Student: The target is sarcoplasmic calcium-binding protein 1: AYSWDNRVKYVVRYMYDIDNNGFLDKNDFECLALRNTLIEGRGEFNEAAYANNQKIMSNLWNEIAELADFNKDGEVTIDEFKKAVQNVCVGKAFATFPAAFKVFIANQFKTVDVNGDGLVGVDEYRLDCISRSAFANIKEIDDAYNKLATDADKKAGGISLARYQELYAQFISNPDESANAVYLFGPLKEVQ

The starting design is a 64-residue minibinder: MIKTIIKLYKVAMKELIDVVFSPGVNSEEAEKEIKELRDLLQYLDKLFYKLKKEEKKKEFKKNQ

In silico complex, binder last:
């Protein structure tokens, strides 16, 4: 379940495609702005945070549509998304990723780092997997975190922003399914 | 209707965070509650998506 093909399908199916209709549109990213705001606020709704998340997600959608919406119908299929990722991200370092995607990745770290200590520990990883991914149980999530985090990460108390950015880049761009980065979003399931 | 969805989302998210960060997160009781809250949050996500899409559809027709 950790092939590059499945990892990209998993992102669309479980993290972006809110209604599971098999394509992405602007509405998916508007929903993600609300979700991120409430996670960031630990259940409290902050108007300024919402406005900021709306901007980040709108910019991300516009960038995805620019790169992948070839027929300009406002919908991006899983296959179109995969082709865009293949062309733009595979074999590339984080620094060369599209600008709105890089801003989104940094914002995702901020959202996941719920206690604000600059590190994503197992507690934050649990919440992220439960709220964004296919969830089975806490033991499987903890086992995946132990594979994701290096000994240095564990000694530091979690995954830093720089590590998260690299892990995200490898998750989406590295064809090697034995890389630790394949566990960034928990234990993966085969996407149908 | 959207304000009501946001209210319910706030309550469910706050409860989920509390359970996930609790010392007893691994217990059978906690995992059951986590699954129920996650299912509720996913339902609210889909409802919010549907209402935003319907809102835009109505605005488009009004501007025709």
């Amino acid at each position: 379940a950790y092939s590059w093909d499945n990892r990209v399908k998993y992102v669309v199916r479980y993290m972006y495609d809110i209604d599971n209709n098999g394509f992405l549109d602007k509405n998916d990213f508007e929903c993600l702005a609300l979700r991120n705001t409430l996670i960031e606020g630990r259940g409290e709704f902050n108007e300024a945070a919402y406005a900021n998340n709306q901007k980040i997600m709108s910019n991300l959608w516009n960038e995805i549509a620019e790169l992948a919406d070839f027929n300009k119908d406002g919908e991006v299929t899983i296959d179109e998304f995969k082709k865009a990722v293949q062309n733009v991200c595979v074999g590339k370092a984080f620094a060369t990723f599209p600008a709105a995607f890089k801003v989104f990745i940094a914002n995702q770290f901020k959202t996941v780092d719920v206690n604000g200590d600059g590190l994503v520990g197992v507690d934050e990883y649990r919440l992220d997997c439960i709220s964004r991914s296919a969830f089975a149980n806490i033991k499987e999530i903890d086992d995946a975190y132990n594979k994701l985090a290096t000994d240095a990460d564990k000694k530091a108390g979690g995954i830093s922003l720089a590590r998260y950015q690299e892990l995200y880049a490898q998750f989406i761009s590295n064809p090697d399914e034995s890389a630790n980065a394949v566990y960034l979003f928990g234990p993966l399931k085969e996407v149908q | 209707m959207i304000k009501t969805i946001i209210k319910l989302y706030k309550v469910a998210m706050k409860e989920l965070i509390d359970v996930v960060f609790s010392p007893g997160v691994n217990s059978e009781e906690a995992e059951k509650e986590i699954k129920e809250l996650r299912d509720l949050l996913q339902y609210l996500d889909k409802l919010f998506y549907k209402l935003k899409k319907e809102e835009k559809k109505k605005e488009f027709k009004k501007n025709q």

Where do they meet?

Tutor: Two binder helices cover a site with hydrophobic patches around the target's Leu34 and Leu38 and its Leu127, Ile130 and Phe135, bordered by charged residues. All the structures and binding effects we discuss are computed, not measured. Each design edits the incumbent, the best so far, and replaces it only by improving on it.

Student: Take Glu31Arg with Arg38Met. Binder Glu31 touches target Asn137 and hydrogen-bonds to the Ile138 backbone, while Arg38 lies against target Ile130 and Phe135. What are these edits likely to do to binding?

Tutor: Likely nothing. Arg31 only grazes target Phe135, and Met38 meets target Ile130 and Ser131. The backbone bond seems dispensable in this pairing.

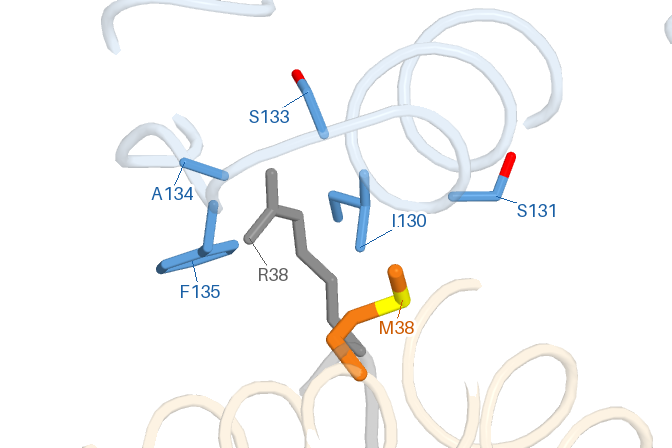
Arg38Met near target Ile130, Ser131 and Phe135, with the old side chain gray, the new one orange and target residues blue. The close-ups each come from a single predicted structure, whose polar contacts are dashed; some don't hold up in repeat predictions, and the text doesn't count them.

Student: Met13 touches target Leu38, Ile39 and Gly43, and Lys35 touches target Phe135. Would you keep or drop Met13His with Lys35Arg?

Tutor: Either way; predicted binding doesn't shift, so the incumbent stays. His13 loses target Gly43 but retains both hydrophobic partners, which may suffice. Arg35 adds a hydrogen bond to the target's Ala136 backbone.

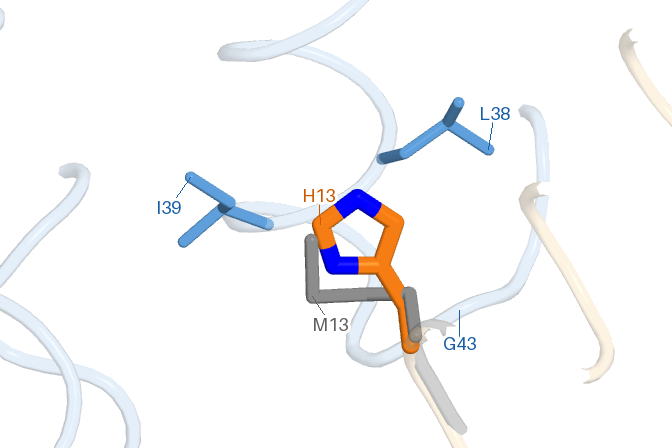
Met13His beside target Leu38, Ile39 and Gly43.

Student: Lys14 touches target Gly43 and salt-bridges Glu44; Lys56 bonds to target Asn27 and Glu30. Does Lys14Asn with Lys56Gln give better affinity than the incumbent has?

Tutor: No, predicted affinity is about equal. Both salt bridges go, but Gln56 still hydrogen-bonds to target Asn27, and binder Lys53 pairs with target Asp25, perhaps compensating.

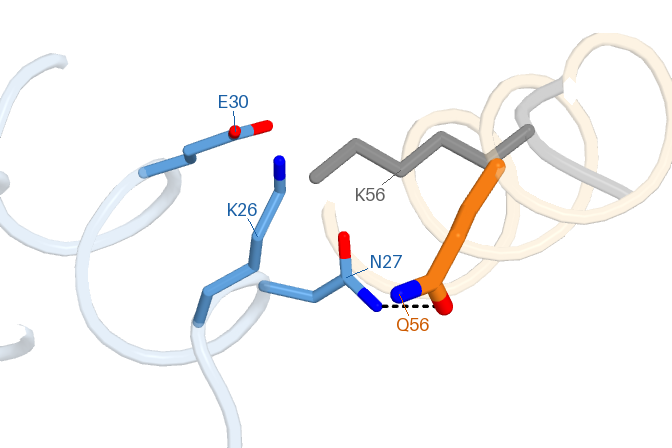
Lys56Gln beside target Lys26, Asn27 and Glu30.

Student: Arg38 rests on target Ile130 and Phe135. Tyr49 nestles among target Ile18, Asp19, Asn27, Asp28 and Cys31, hydrogen-bonding to Asp25. In what direction, if any, would Arg38Ile with Tyr49His move binding?

Tutor: Downward, in the prediction. Ile38 retains both partners. His49 hydrogen-bonds to target Asp25 and Asp28 but loses Ile18. The smaller ring may fill that site less well, though neither edit is isolated.

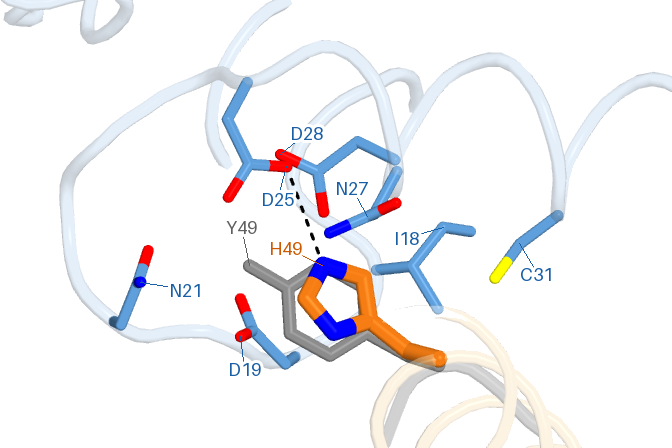
Tyr49His among target Ile18, Asp19, Asp25, Asn27, Asp28 and Cys31.

Student: Ile6 touches target Leu34, and Arg38 again covers target Ile130 and Phe135. How would you classify Ile6Leu with Arg38Ala?

Tutor: Neutral for computed affinity. Leu6 shifts to target Leu38 and Phe45, while Ala38 hardly reaches target Ile130. The long arginine appears unnecessary.

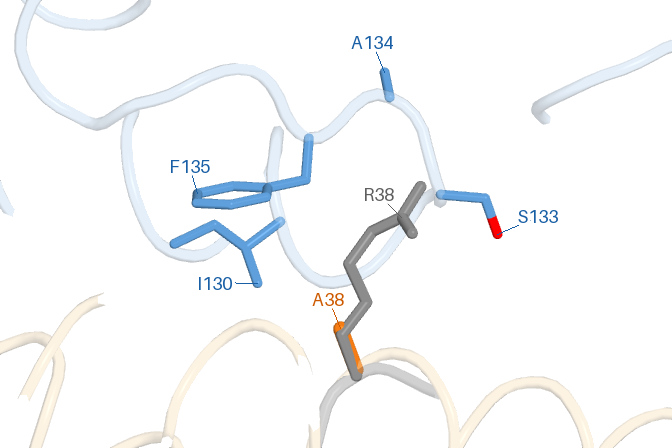
Arg38Ala near target Ile130 and Phe135.

Student: What's Ile6Asn with Tyr9Asp likely to do to binding? Ile6 sits on target Leu34, and Tyr9 on target Arg35 and Leu38.

Tutor: Likely diminish it. Neither new residue holds a steady contact, and losses extend along the helix, with binder Leu16 leaving target Leu127. Short polar side chains probably suit this leucine-rich surface poorly.

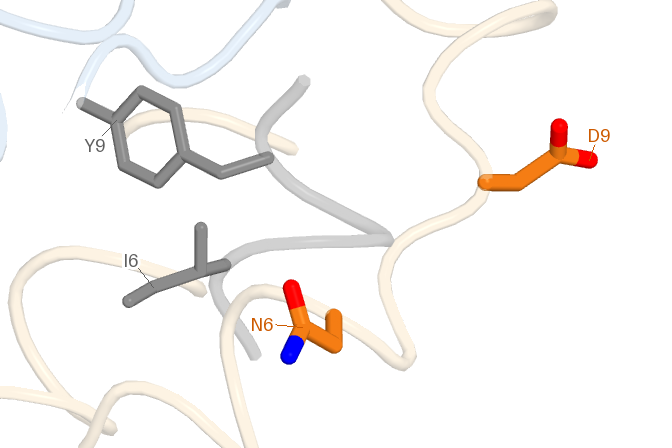
Tyr9Asp and Ile6Asn, with the old binder laid onto the new pose.

Student: Would you keep Arg38Ala with Lys56Met? The arginine contacts target Ile130 and Phe135, the lysine target Asn27 and Glu30.

Tutor: Modelled binding doesn't shift, so there's no reason to switch. Ala38 merely brushes target Ile130, and Met56 target Asn27. Binder Lys53 again pairs with target Asp25, possibly offsetting the lost bonds.

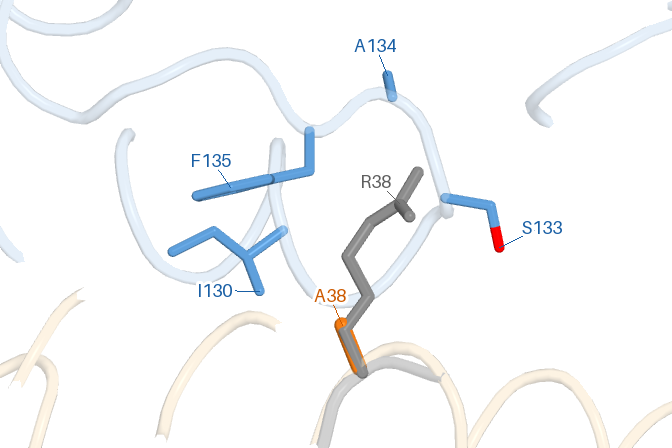
Arg38Ala beside target Ile130, Ser133, Ala134 and Phe135.

Student: Phe21 fits against target Val114, Asp123, Glu124 and Leu127, and Phe48 against target Cys31 and Leu34. Does Phe21Ala with Phe48Leu improve affinity?

Tutor: No, predicted affinity is poorer. Ala21 only skims target Asp123, and Leu48 holds target Leu34 but loses Cys31. Less buried hydrophobic surface is the likely cause, with each ring's share unknown.

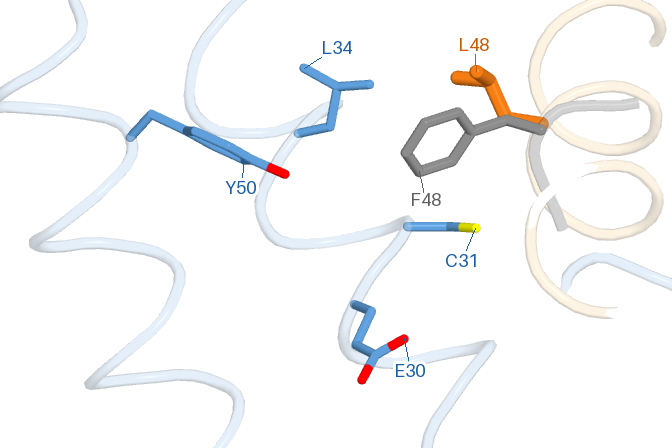
Phe48Leu near target Cys31 and Leu34.

Student: Asp45 salt-bridges target Arg35, and Lys56 bonds to target Asn27 and Glu30. Which way, if any, would Asp45Glu with Lys56Asn move binding?

Tutor: It's expected to stay put. Glu45 preserves the bridge and reaches target Ile18, while Asn56 hydrogen-bonds to both of the lysine's partners. Retaining those polar pairings seems enough.

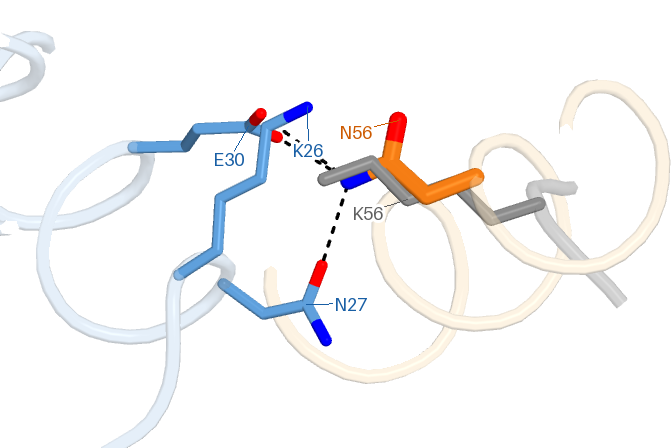
Lys56Asn beside target Asn27 and Glu30.

Student: Lys10 leans on target Phe45, and Glu31 on target Asn137 and Ile138. Is Lys10His with Glu31Lys affinity-enhancing, affinity-reducing or neutral?

Tutor: Affinity-reducing, as modelled. His10 trades target Phe45 for Glu44 and a backbone hydrogen bond at Gly43. Lys31 has no stable partner. The earlier design with Glu31Arg tolerates a charge reversal there, so I suspect His10, without being able to separate the two.

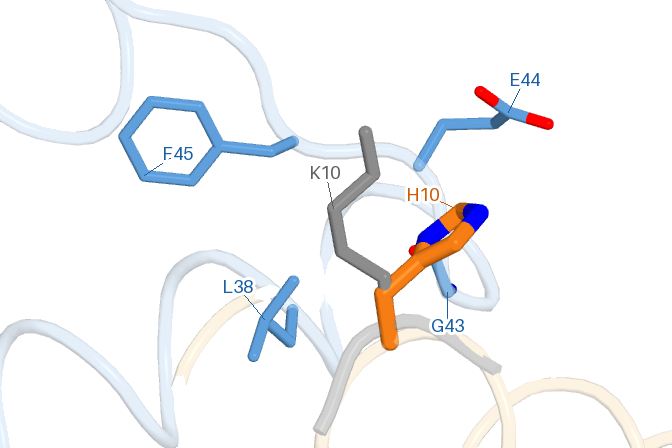
Lys10His near target Gly43, Glu44 and Phe45.

Student: Ile17 touches target Arg42 and Leu127, next to Phe21 on target Val114, Asp123, Glu124 and Leu127. What's Ile17Val with Phe21Lys likely to do?

Tutor: Likely weaken binding. Val17 keeps its partners, but Lys21 settles on nothing despite the nearby acids, and binder Val20 loses target Leu127 and Ile130. This spot seems to need hydrophobic bulk more than opposite charge.

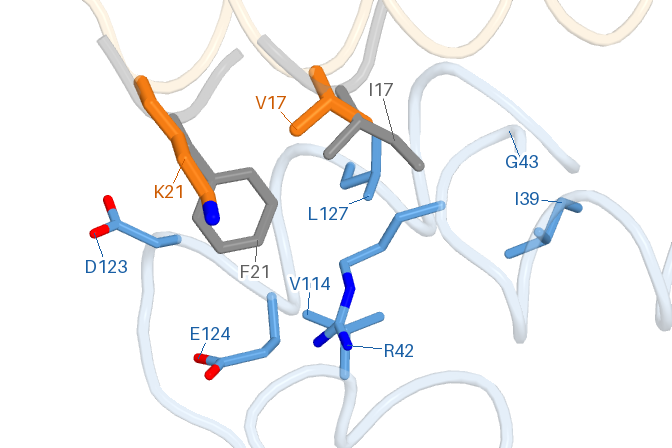
Ile17Val and Phe21Lys near target Arg42, Val114, Asp123, Glu124 and Leu127.

Student: Val20 contacts target Arg126, Leu127 and Ile130, while Lys52 just grazes target Asn27 and Glu30. Keep or drop Val20Ala with Lys52Gln?

Tutor: Drop it; predicted binding suffers. Gln52 is as peripheral as the lysine, whereas Ala20 scarcely reaches target Leu127 and Ile130. Losing valine's branched side chain is the likelier cause.

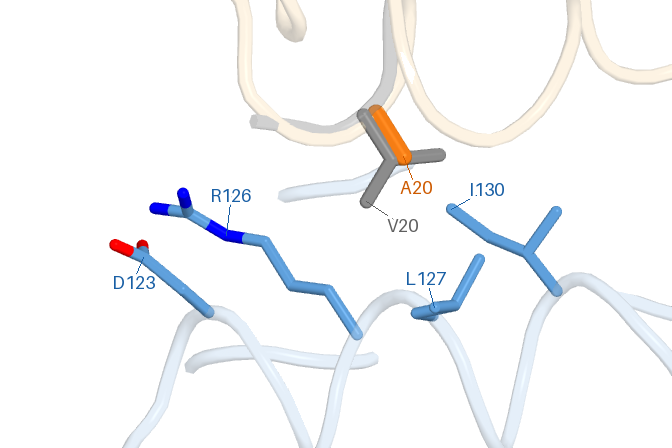
Val20Ala beside target Arg126, Leu127 and Ile130.

Student: Asp45 pairs with target Arg35, and Lys53 lightly touches target Asp25 and Asn27. Does Asp45Lys with Lys53Ile beat the incumbent's affinity?

Tutor: No, computed affinity is poorer. Ile53 only brushes target Asn27, and Lys45 puts a positive charge beside target Arg35. Repulsion replacing attraction plausibly explains it, consistent with glutamate being tolerated there.

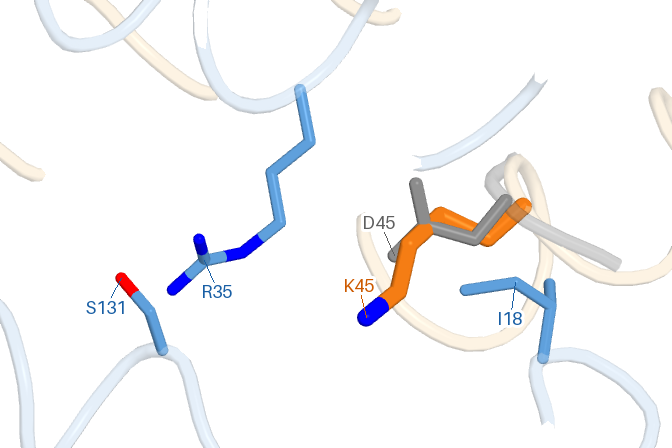
Asp45Lys near target Ile18, Arg35 and Ser131.

Student: Met13 lies on target Leu38, Ile39 and Gly43, and Ile17 on target Arg42 and Leu127. In what direction, if any, would Met13Gln with Ile17Met move binding?

Tutor: Upward, by prediction, making this the incumbent. Gln13 keeps the same partners, and Met17 adds target Val114. Binder Tyr9 shifts from target Arg35 to Leu34, and binder Lys14 loses its salt bridge. Methionine's longer reach may help, but the gain belongs to the pair.

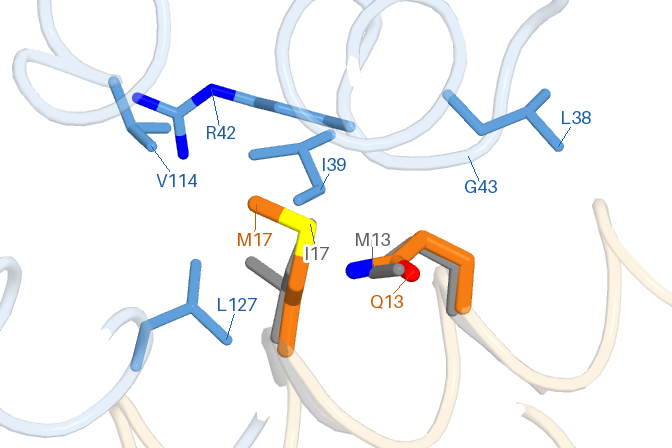
Ile17Met and Met13Gln near target Leu38, Ile39, Arg42, Val114 and Leu127.

Student: Ile6 now touches target Leu34 and Phe45, while Lys52 grazes target Asn27 and Glu30. How would you classify Ile6Pro with Lys52Leu?

Tutor: Neutral for predicted affinity. Pro6 keeps both contacts, and Leu52 settles against the lysine's neighbors, while binder Gln13 loses target Ile39. Proline often disrupts helices, but may be tolerated this near the chain's start.

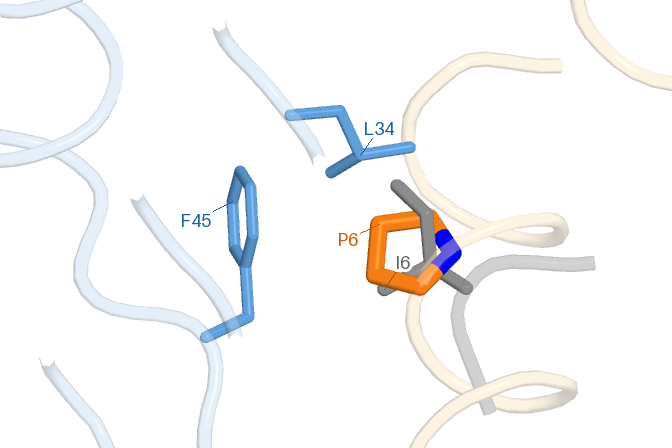
Ile6Pro beside target Leu34 and Phe45.

Student: Tyr9 now rests on target Leu34 and Leu38, and Lys10 on target Gly43 and Phe45. What's Tyr9Leu with Lys10Met likely to do to binding?

Tutor: Likely enhance it, so both edits join the incumbent. Leu9 makes only light contacts, but Met10 adds target Leu38, and binder Gln13 gains a hydrogen bond to target Arg35. Uncharged methionine may suit this hydrophobic patch better, though neither edit is tested alone.

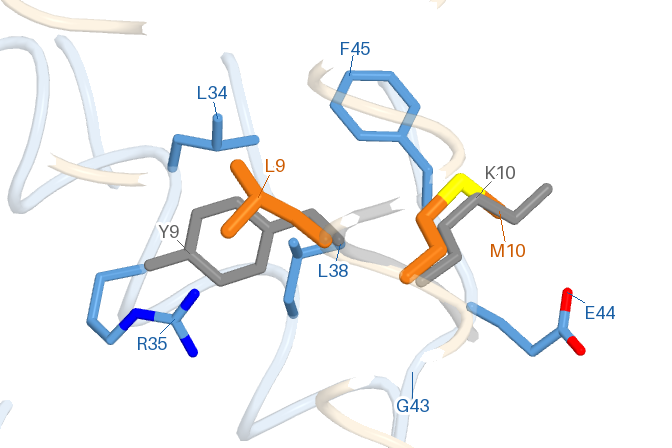
Lys10Met and Tyr9Leu near target Leu34, Arg35, Leu38, Gly43 and Phe45.

Student: Asn26, in the binder's loop, touches target Ile138, and Asp45 still pairs with target Arg35. Would you keep Asn26Leu with Asp45Glu?

Tutor: Either way; expected binding is about the same, and the incumbent stands. Both new residues retain those partners, which probably explains it, although binder Gln13 loses its hydrogen bond.

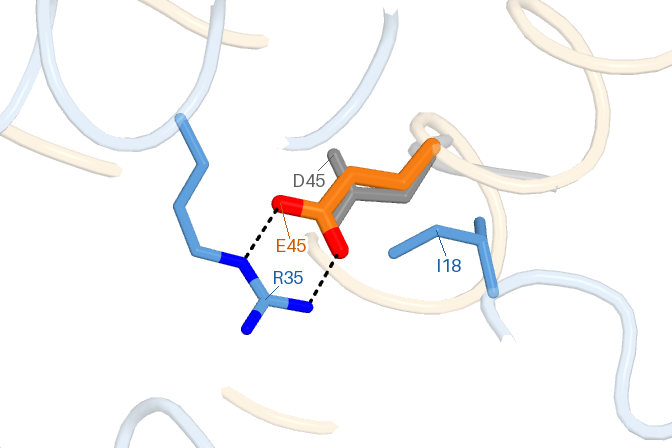
Asp45Glu beside target Ile18 and Arg35.

Student: Lys35 now skims target Phe135. Arg38 touches target Ile130 and Phe135 and hydrogen-bonds to the Ser133 backbone. Does Lys35His with Arg38Ala give better affinity?

Tutor: No, modelled affinity is about equal. His35 lies against target Phe135 and bonds to the Ala136 backbone, while Ala38 makes only glancing contacts. Once more, the arginine looks dispensable.

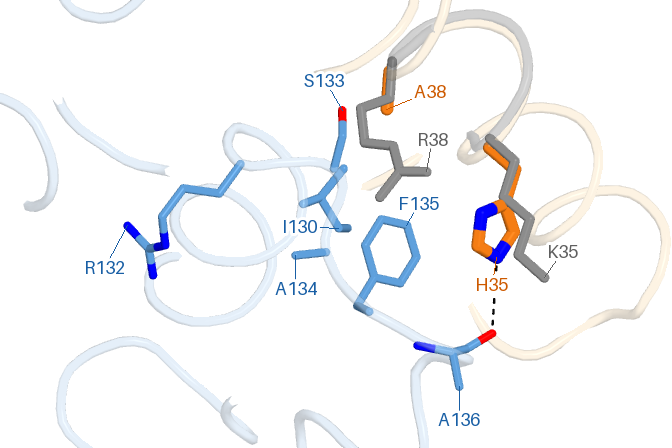
Arg38Ala and Lys35His near target Ile130, Ser133, Phe135 and Ala136.

Student: Which design is best overall?

Tutor: The one carrying Tyr9Leu, Lys10Met, Met13Gln and Ile17Met. It is predicted to bind far better than the starting design, with a confidently modelled interface.

Its sequence is: MIKTIIKLLMVAQKELMDVVFSPGVNSEEAEKEIKELRDLLQYLDKLFYKLKKEEKKKEFKKNQ

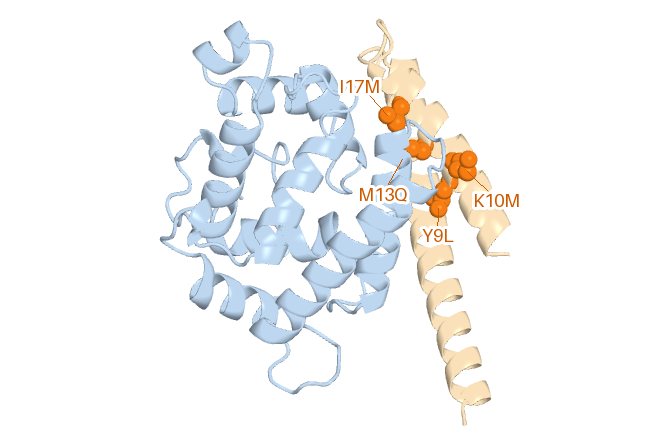
The final complex, with the target pale blue, the binder pale orange and side chains that differ from the start as orange spheres.

Student: So what does this target want from a binder?

Tutor: Along the binder's first helix, the predictions favor substantial hydrophobic side chains: Met10 against target Leu38 and Phe45, and Leu16, Met17, Val20 and Phe21 around target Leu127. Position 13 can be polar, with glutamine reaching target Leu38 and Arg35. On the second helix, they favor an acid at 45 facing target Arg35, and aromatic Phe48 and Tyr49 around target Cys31, with the tyrosine hydrogen-bonding to target Asp25. Binder positions 35, 38 and 56 appear permissive.

Because the edits come in pairs, advice on any single position is an inference. Still, the predictions argue against short polar residues at binder positions 6 and 9 together, shrinking 20, 21, 48 or 49, placing lysine at 21 or 45, and combining His10 with Lys31. They favor covering the hydrophobic patches and preserving the charge pair with target Arg35 over adding polar bonds at the rim.